# Nanobody variants against an ArsC family reductase

The nanobody covered a helix and the edge of a neighboring strand on its target, an ArsC family reductase from Burkholderiales. The helix offered basic side chains beside small alanines, and the strand offered hydrophobic side chains and exposed backbone. All structures and binding effects described here were computed, not measured.

Target sequence: MLTLHGIPNCDTVKKARAWLAAQAPAAGVDVLFHDFRKQGVPPELLAQAGEALGWERLINRSGTTWRRLDEAERAAVTDAASATALMQAQPSVIRRPLVRWPDGRFSVGFDAADFAARLAR

Starting nanobody: EVQLVESGGGLVQPGRSLTLSCAASGFTISDYIMGWYRQAPGKQRELVAAIIDDVAVYADSVKGRFTISRDNAKNSIYLQMNSLRPEDTALYYCARLEEDYIGVVIVWGQGTQVTVSS

Here is the predicted structure of the unmutated complex.
Amino acid sequence: MLTLHGIPNCDTVKKARAWLAAQAPAAGVDVLFHDFRKQGVPPELLAQAGEALGWERLINRSGTTWRRLDEAERAAVTDAASATALMQAQPSVIRRPLVRWPDGRFSVGFDAADFAARLAR
Amino acid sequence: EVQLVESGGGLVQPGRSLTLSCAASGFTISDYIMGWYRQAPGKQRELVAAIIDDVAVYADSVKGRFTISRDNAKNSIYLQMNSLRPEDTALYYCARLEEDYIGVVIVWGQGTQVTVSS
Repeated sequence: MLTLHGIPNCDTVKKARAWLAAQAPAAGVDVLFHDFRKQGVPPELLAQAGEALGWERLINRSGTTWRRLDEAERAAVTDAASATALMQAQPSVIRRPLVRWPDGRFSVGFDAADFAARLAR
Repeated sequence: EVQLVESGGGLVQPGRSLTLSCAASGFTISDYIMGWYRQAPGKQRELVAAIIDDVAVYADSVKGRFTISRDNAKNSIYLQMNSLRPEDTALYYCARLEEDYIGVVIVWGQGTQVTVSS
């Protein structure tokens, strides 16, 4: 089971969803989409992804949500716990898509060559 | 009642173009991932193209030759097929894909035949 987490209006998430619709069935991989806005942000997901990738990689510091935080709010994000609190309160700050692969590894973002290599594993 | 009705298939010569249409009823296509599939004789049904909003993806065998599009006002999707080859001969199906289970088809059309031969 591959779980693709994100927000459906995000262009990168749309690309990943469409690409996986085309490629995952042939690889014999079942894919579930998790919509952060409808279904929330599971704390165990963030804990597992943070352990695998580092919590810093989960936050999109280039996005509008991060930039709209005031200086004190940004400065408050200093560890896994504070990062998790922000990501649960503001799911759009999470780098998207956040993917849990069938082997239990994680990735963020969409790259067709990377996804193809991971499906082949 | 949810239905997908394909049209525009036919017999064409290699190198020519054809446009397939799929009219949806009973649901709004803009809410779903929509796709075109094809099944050649003796082969499994395969994805040709899929579209979500303005993002489209294609099978490698048709990239650069086929274009999927949609018209939300007509509740329809289209497949523009250029530079047709004999190996594009197949029964073409319109499909509505599952929202949460990616790559799973929930609704199939009846299909429209495309035959590419001299």

Residues are numbered sequentially along each chain, not by an antibody scheme. In the starting model, the binder's CDR2 (I52, D53, V55, V57) lay along target K14, K15, A18 and W19. Its CDR3 (E99 to I102) reached target R17 and the strand from V31 to F33. Each design was made from and compared with the baseline, the best design up to that point, initially the starting nanobody.

1. The bottom line on I52D+D100G was far poorer predicted binding. Binder I52 had rested against target K14, and binder D100 had shared a backbone hydrogen bond with target F33. The variant could not be placed reliably. A shorter side chain at 52 or a more flexible CDR3 may have been responsible.

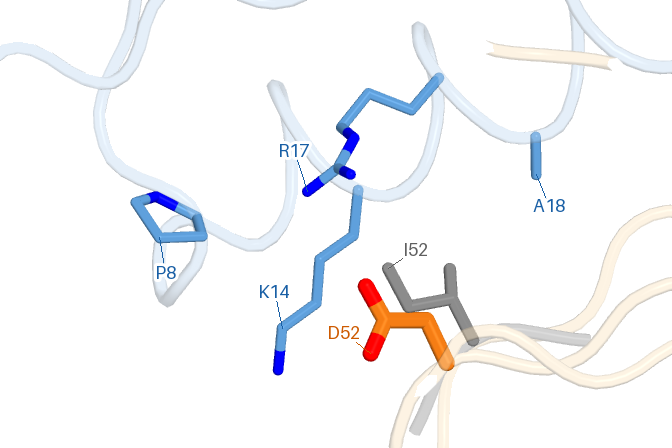
Binder mutation I52D near target K14, R17 and A18, with the old side chain gray, the new one orange and target residues blue. Dashes in these pictures mark polar contacts in a single prediction; a bond that most other predictions lack is treated as absent in the text.

2. Once D53G+G103N was in the sequence, predicted affinity was far lower, and no dependable pose emerged. Glycine removed the carboxylate that had paired binder D53 with target K14, while asparagine added bulk where binder G103 had grazed target A21 and P25. Either could have caused the loss.

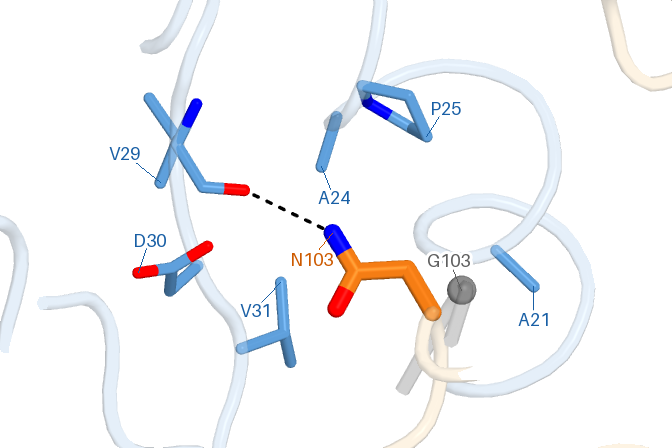
Binder mutation G103N beside target A21, P25 and V31.

3. V57F+Y101E was annotated as probably a much worse binder. Binder V57 had contacted target A18 and W19, and binder Y101 had covered target L32. The new arrangement was uncertain. Glutamate is a poor partner for leucine, but its effect could not be separated from that of phenylalanine.

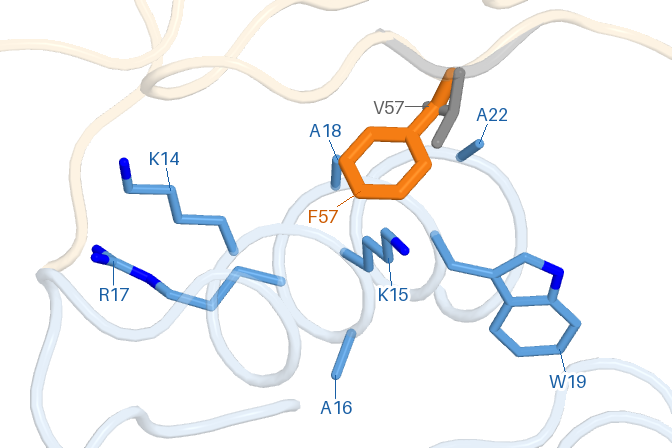
Binder mutation V57F, laid onto the earlier pose, near target A18, W19 and A22.

4. Due to Y101T, the modelled interaction was undermined. No reliable pose was obtained, but this single mutation pointed to a role for the tyrosine. Threonine was probably too short to replace the ring against target L32.

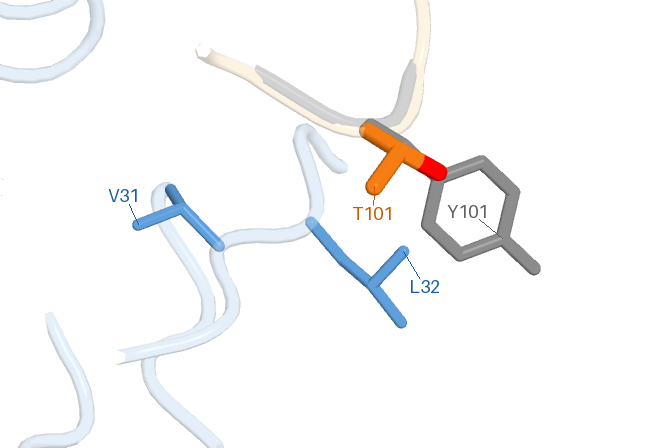
Binder mutation Y101T beside target V31 and L32.

5. For L97T+G103L, the predicted verdict was strongly unfavorable. Binder L97 and G103 had both brushed target A21, with G103 also near target P25. These light contacts did not explain so large a loss, and the variant had no trustworthy pose to inspect.

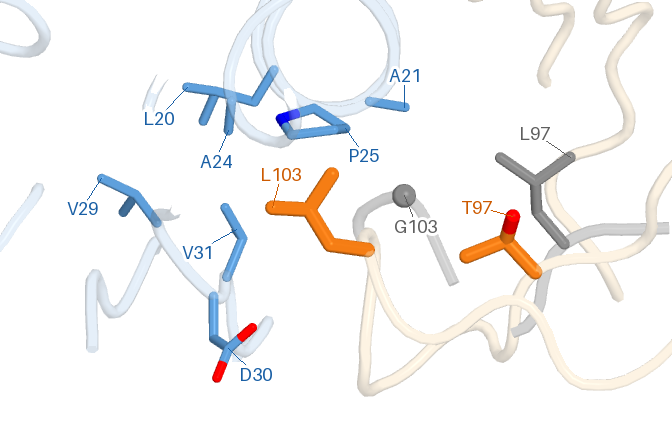
Binder mutations L97T+G103L near target L20, A21 and P25.

6. The I52R+L97Y variant was predicted to bind the target far worse, and its placement was unresolved. Arginine at 52 would bring positive charge toward target K14 and R17, so repulsion was plausible. The larger tyrosine at 97, near target A21, may also have contributed.

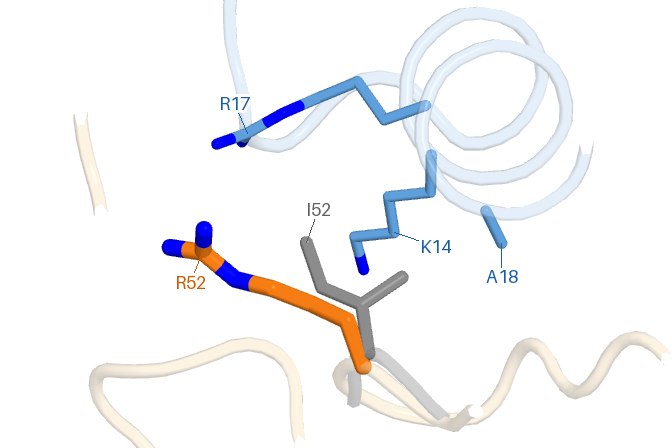
Binder mutation I52R, laid onto the earlier pose, with target K14, R17 and A18.

7. The computed result for I33K+G103N was much poorer binding, again without a settled pose. Binder I33, in CDR1, had lightly touched target R17, which a lysine might repel. G103N had now appeared in two losing designs, though never alone. The starting nanobody remained the baseline.

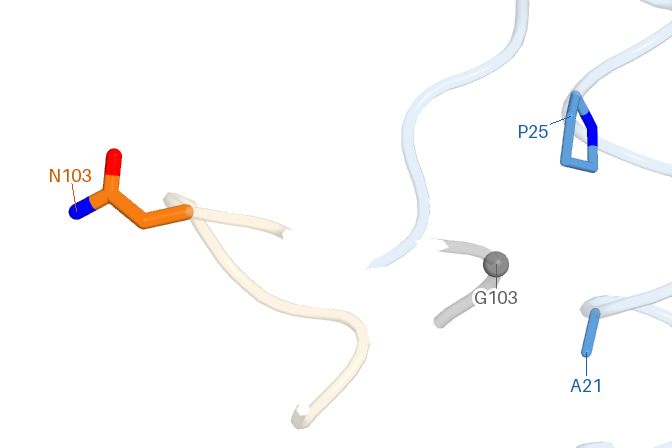
Binder mutation G103N, laid onto the earlier pose, near target A21 and P25.

8. With D100T in the sequence, predicted affinity was higher. This CDR3 position kept its backbone hydrogen bond to target F33 and gained packing against target L32. Threonine's branched side chain favors extended backbone and carries a methyl group, both of which probably suited the hydrophobic strand edge. D100T was carried forward.

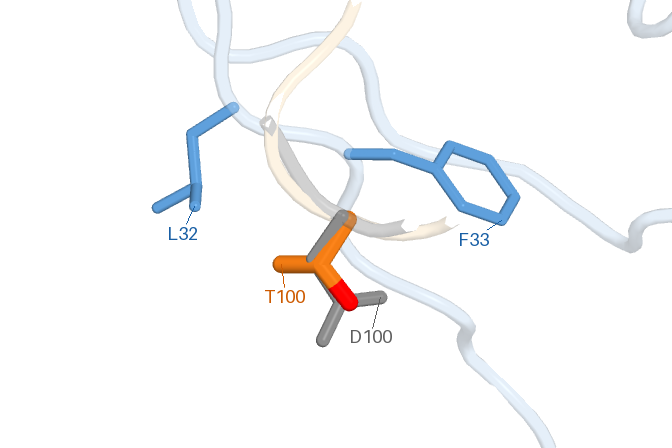
Binder mutation D100T beside target L32 and F33.

9. I33V+I52T rated as a much worse binder in the prediction. In the new baseline, binder I52 lay against target K14, R17 and A18, while binder I33 only skimmed R17. The variant could not be positioned with confidence, but the smaller threonine may have left that patch poorly covered.

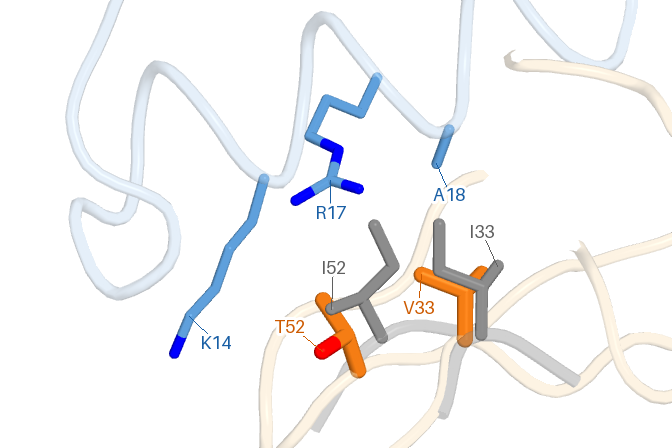
Binder mutations I33V+I52T near target K14, R17 and A18.

10. L97S+T100Q weakened the predicted interaction. Binder Q100 preserved the backbone bond to target F33 but lost threonine's contact with target L32. Binder S97 made no consistent contact, whereas leucine had just reached target A21. Both changes reduced nonpolar contact, and neither was kept.

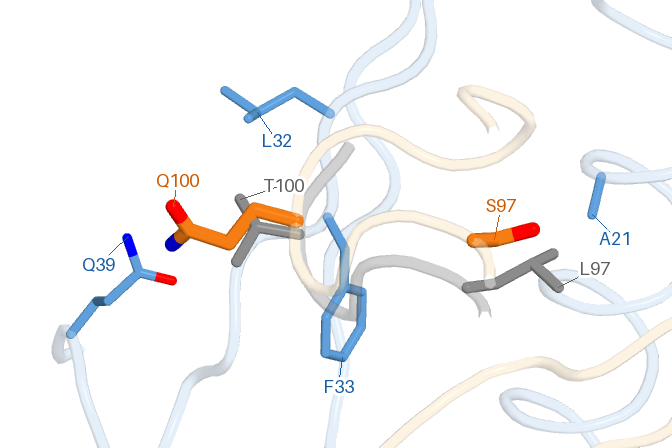
Binder mutations L97S+T100Q with target A21, L32 and F33.

11. The computed verdict on I52F+T100A was strongly unfavorable, with no credible pose. A rigid ring may have fitted poorly where isoleucine had met target K14, R17 and A18. Alanine also removed most of the side chain that had leaned on target L32.

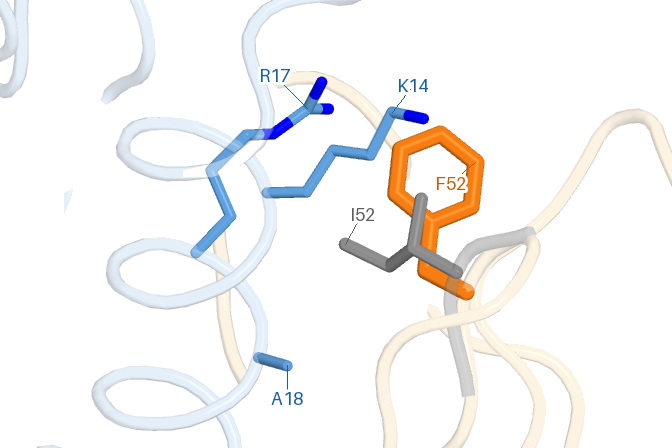
Binder mutation I52F near target K14, R17 and A18.

12. The I52L+V57N variant was expected to bind about as well as the baseline. Binder L52 retained target K14 and R17 but lost A18. Binder N57 kept target A18 and W19, added A22 and hydrogen-bonded to Q23, as did the backbone of binder Y58. Binder D54 also no longer sat near the like charge of target D11. Gains and losses may have cancelled, and the baseline stood.

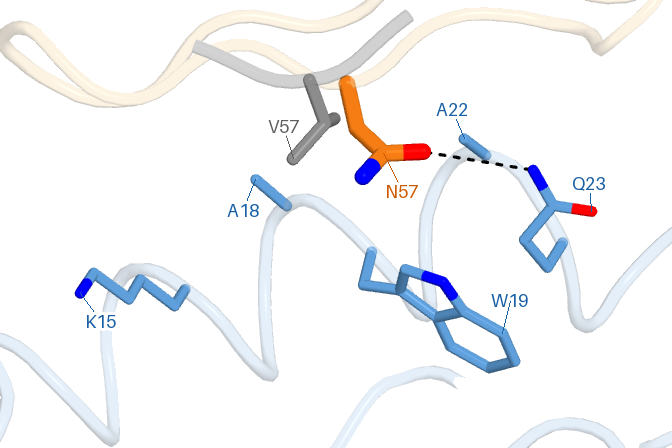
Binder mutation V57N with target A18, W19, A22 and Q23.

13. The bottom line on E99R+G103A was far poorer modelled binding. Binder R99 kept the backbone hydrogen bond to target R17 but put positive charge near target K38. Binder A103 pressed more closely on target A21 and P25. Repulsion was a likely cause, although CDR3 may also have needed glycine's flexibility.

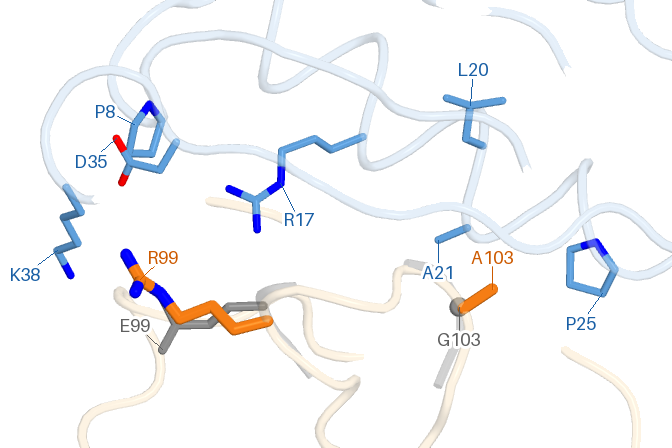
Binder mutations E99R+G103A with target R17, A21, P25 and K38.

14. Once I33E+D53Y was introduced, expected affinity was lower. Binder E33 formed a salt bridge with target R17, while binder Y53 lay against target P8 and K14 without aspartate's salt bridge. Binder I52 and V55 lost their contacts with target K14 and K15, respectively. The new charge pair apparently did not make up for a loosened CDR2.

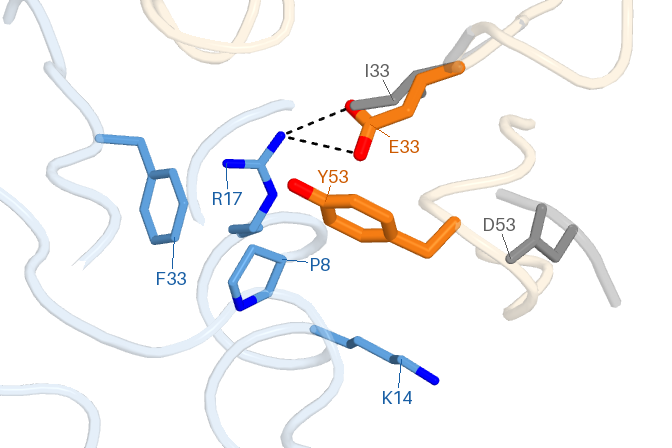
Binder mutations I33E+D53Y near target P8, K14 and R17, with the old binder laid onto the new pose.

15. I33V+V57Y was annotated as a better binder by prediction. Binder Y57 held target A18 and W19, extended to A22 and hydrogen-bonded to Q23, while binder V33 stayed marginal to target R17. Binder framework residue L47 gained contact with target A21, and binder I102 with target L4. The tyrosine's wider coverage of the helix seemed the likelier cause, though it was not isolated here. Both mutations entered the baseline.

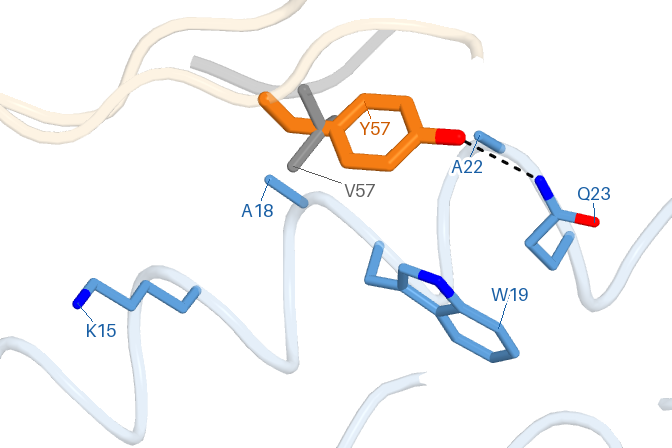
Binder mutation V57Y with target A18, W19, A22 and Q23.

16. Due to Y101T, made this time on the updated baseline, the predicted interaction was weakened. Binder T101 only grazed target V31 and L32, and neighboring binder T100 lost its hold on L32 too. As in design 4, the large ring appeared to matter for covering this leucine.

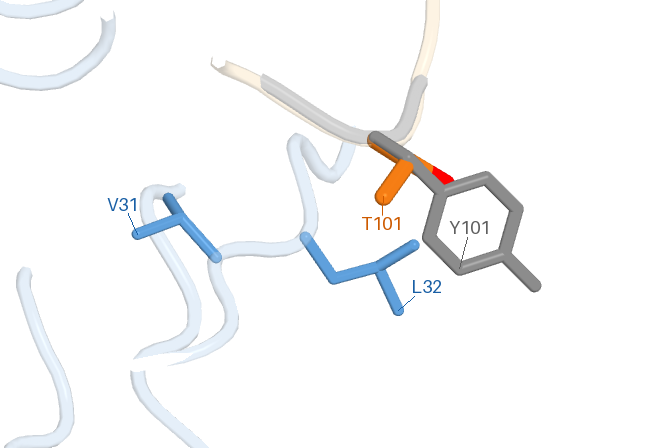
Binder mutation Y101T near target V31 and L32.

17. For V55Q+I102V, the modelled verdict was strongly unfavorable. Binder V55 had rested on target K14 and K15, and binder I102 had nestled among target L4, R17, L20, A21, V31 and F33. Valine may have underfilled that largely hydrophobic pocket, but with an uncertain pose and a polar replacement at 55, the cause remained open.

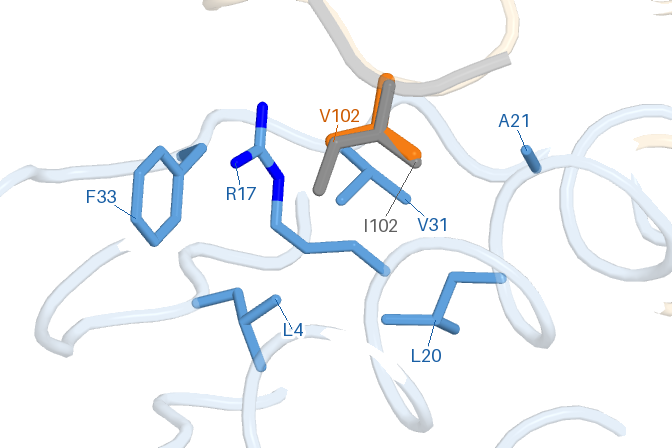
Binder mutation I102V among target L4, R17, L20, A21, V31 and F33.

18. The V33I+I52E variant was predicted to bind the target better. Binder E52 still lay along target K14 and added a salt bridge to R17, which the restored binder I33 hardly touched. The gain came despite lost contacts between binder Y57, T100 and I102 and target Q23, L32 and L4, respectively. Glutamate may have had the length both to pack and to pair charges, unlike aspartate in design 1, though neither was tested alone. Both mutations were carried forward.

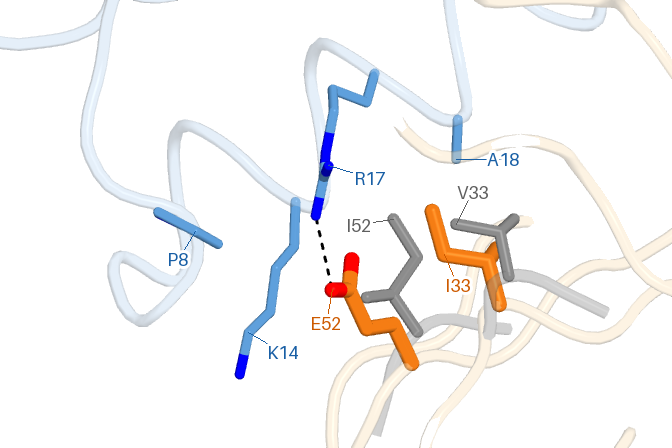
Binder mutations V33I+I52E near target K14, R17 and A18.

19. Y57V rated as a much worse binder in the computation. Valine touched only target A18, giving up W19 and A22. Binder D54 again approached the like charge of target D11, although binder T100 regained target L32. Since the baseline already lacked the hydrogen bond to target Q23, the tyrosine's value probably lay in its broad packing. Y57 was retained.

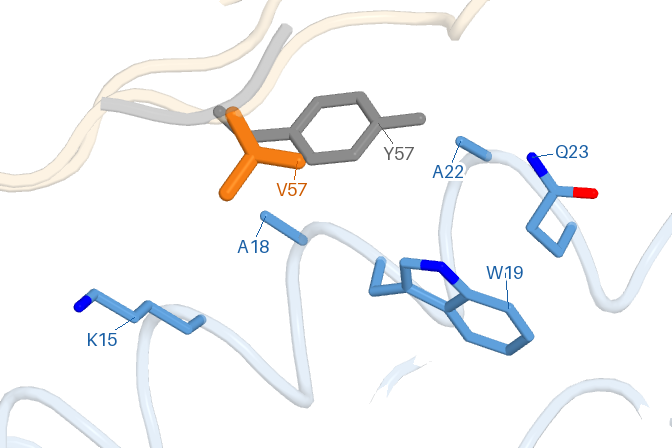
Binder mutation Y57V with target A18, W19 and A22.

The best design overall was design 18, which differed from the start by I52E+V57Y+D100T. It was predicted to bind far better than the starting nanobody, and its interface was modelled with confidence.

Final nanobody: EVQLVESGGGLVQPGRSLTLSCAASGFTISDYIMGWYRQAPGKQRELVAAIEDDVAYYADSVKGRFTISRDNAKNSIYLQMNSLRPEDTALYYCARLEETYIGVVIVWGQGTQVTVSS

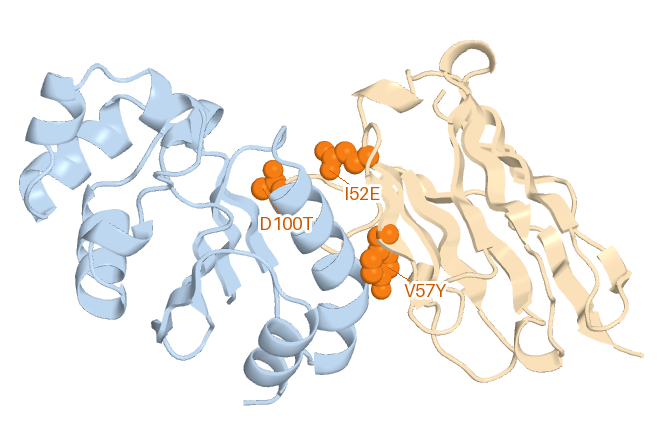
The whole final complex, with the target pale blue, the binder pale orange and side chains that differ from the start as orange spheres.

Against the helix, the predictions favored acidic binder residues facing the basic patch, with E52 paired to target R17 and D53 to target K14. Further along, they favored broad coverage of target A18, W19 and A22 by a tyrosine at binder 57, flanked by nonpolar V55 and L47.

Against the strand, they favored a CDR3 that bonded backbone to backbone with target V31 and F33. Threonine was preferred to aspartate at binder 100, a large ring at 101 covered target L32, and isoleucine at 102 filled the pocket between helix and strand.

The clearest changes to avoid were shrinking binder Y57 or Y101, each tested alone. Evidence from paired mutations was less certain, but the predictions also disfavored positive charge at binder 33, 52 or 99, short or aromatic residues at 52, loss of the acid at 53, a smaller residue at 102, and replacement of L97 or G103.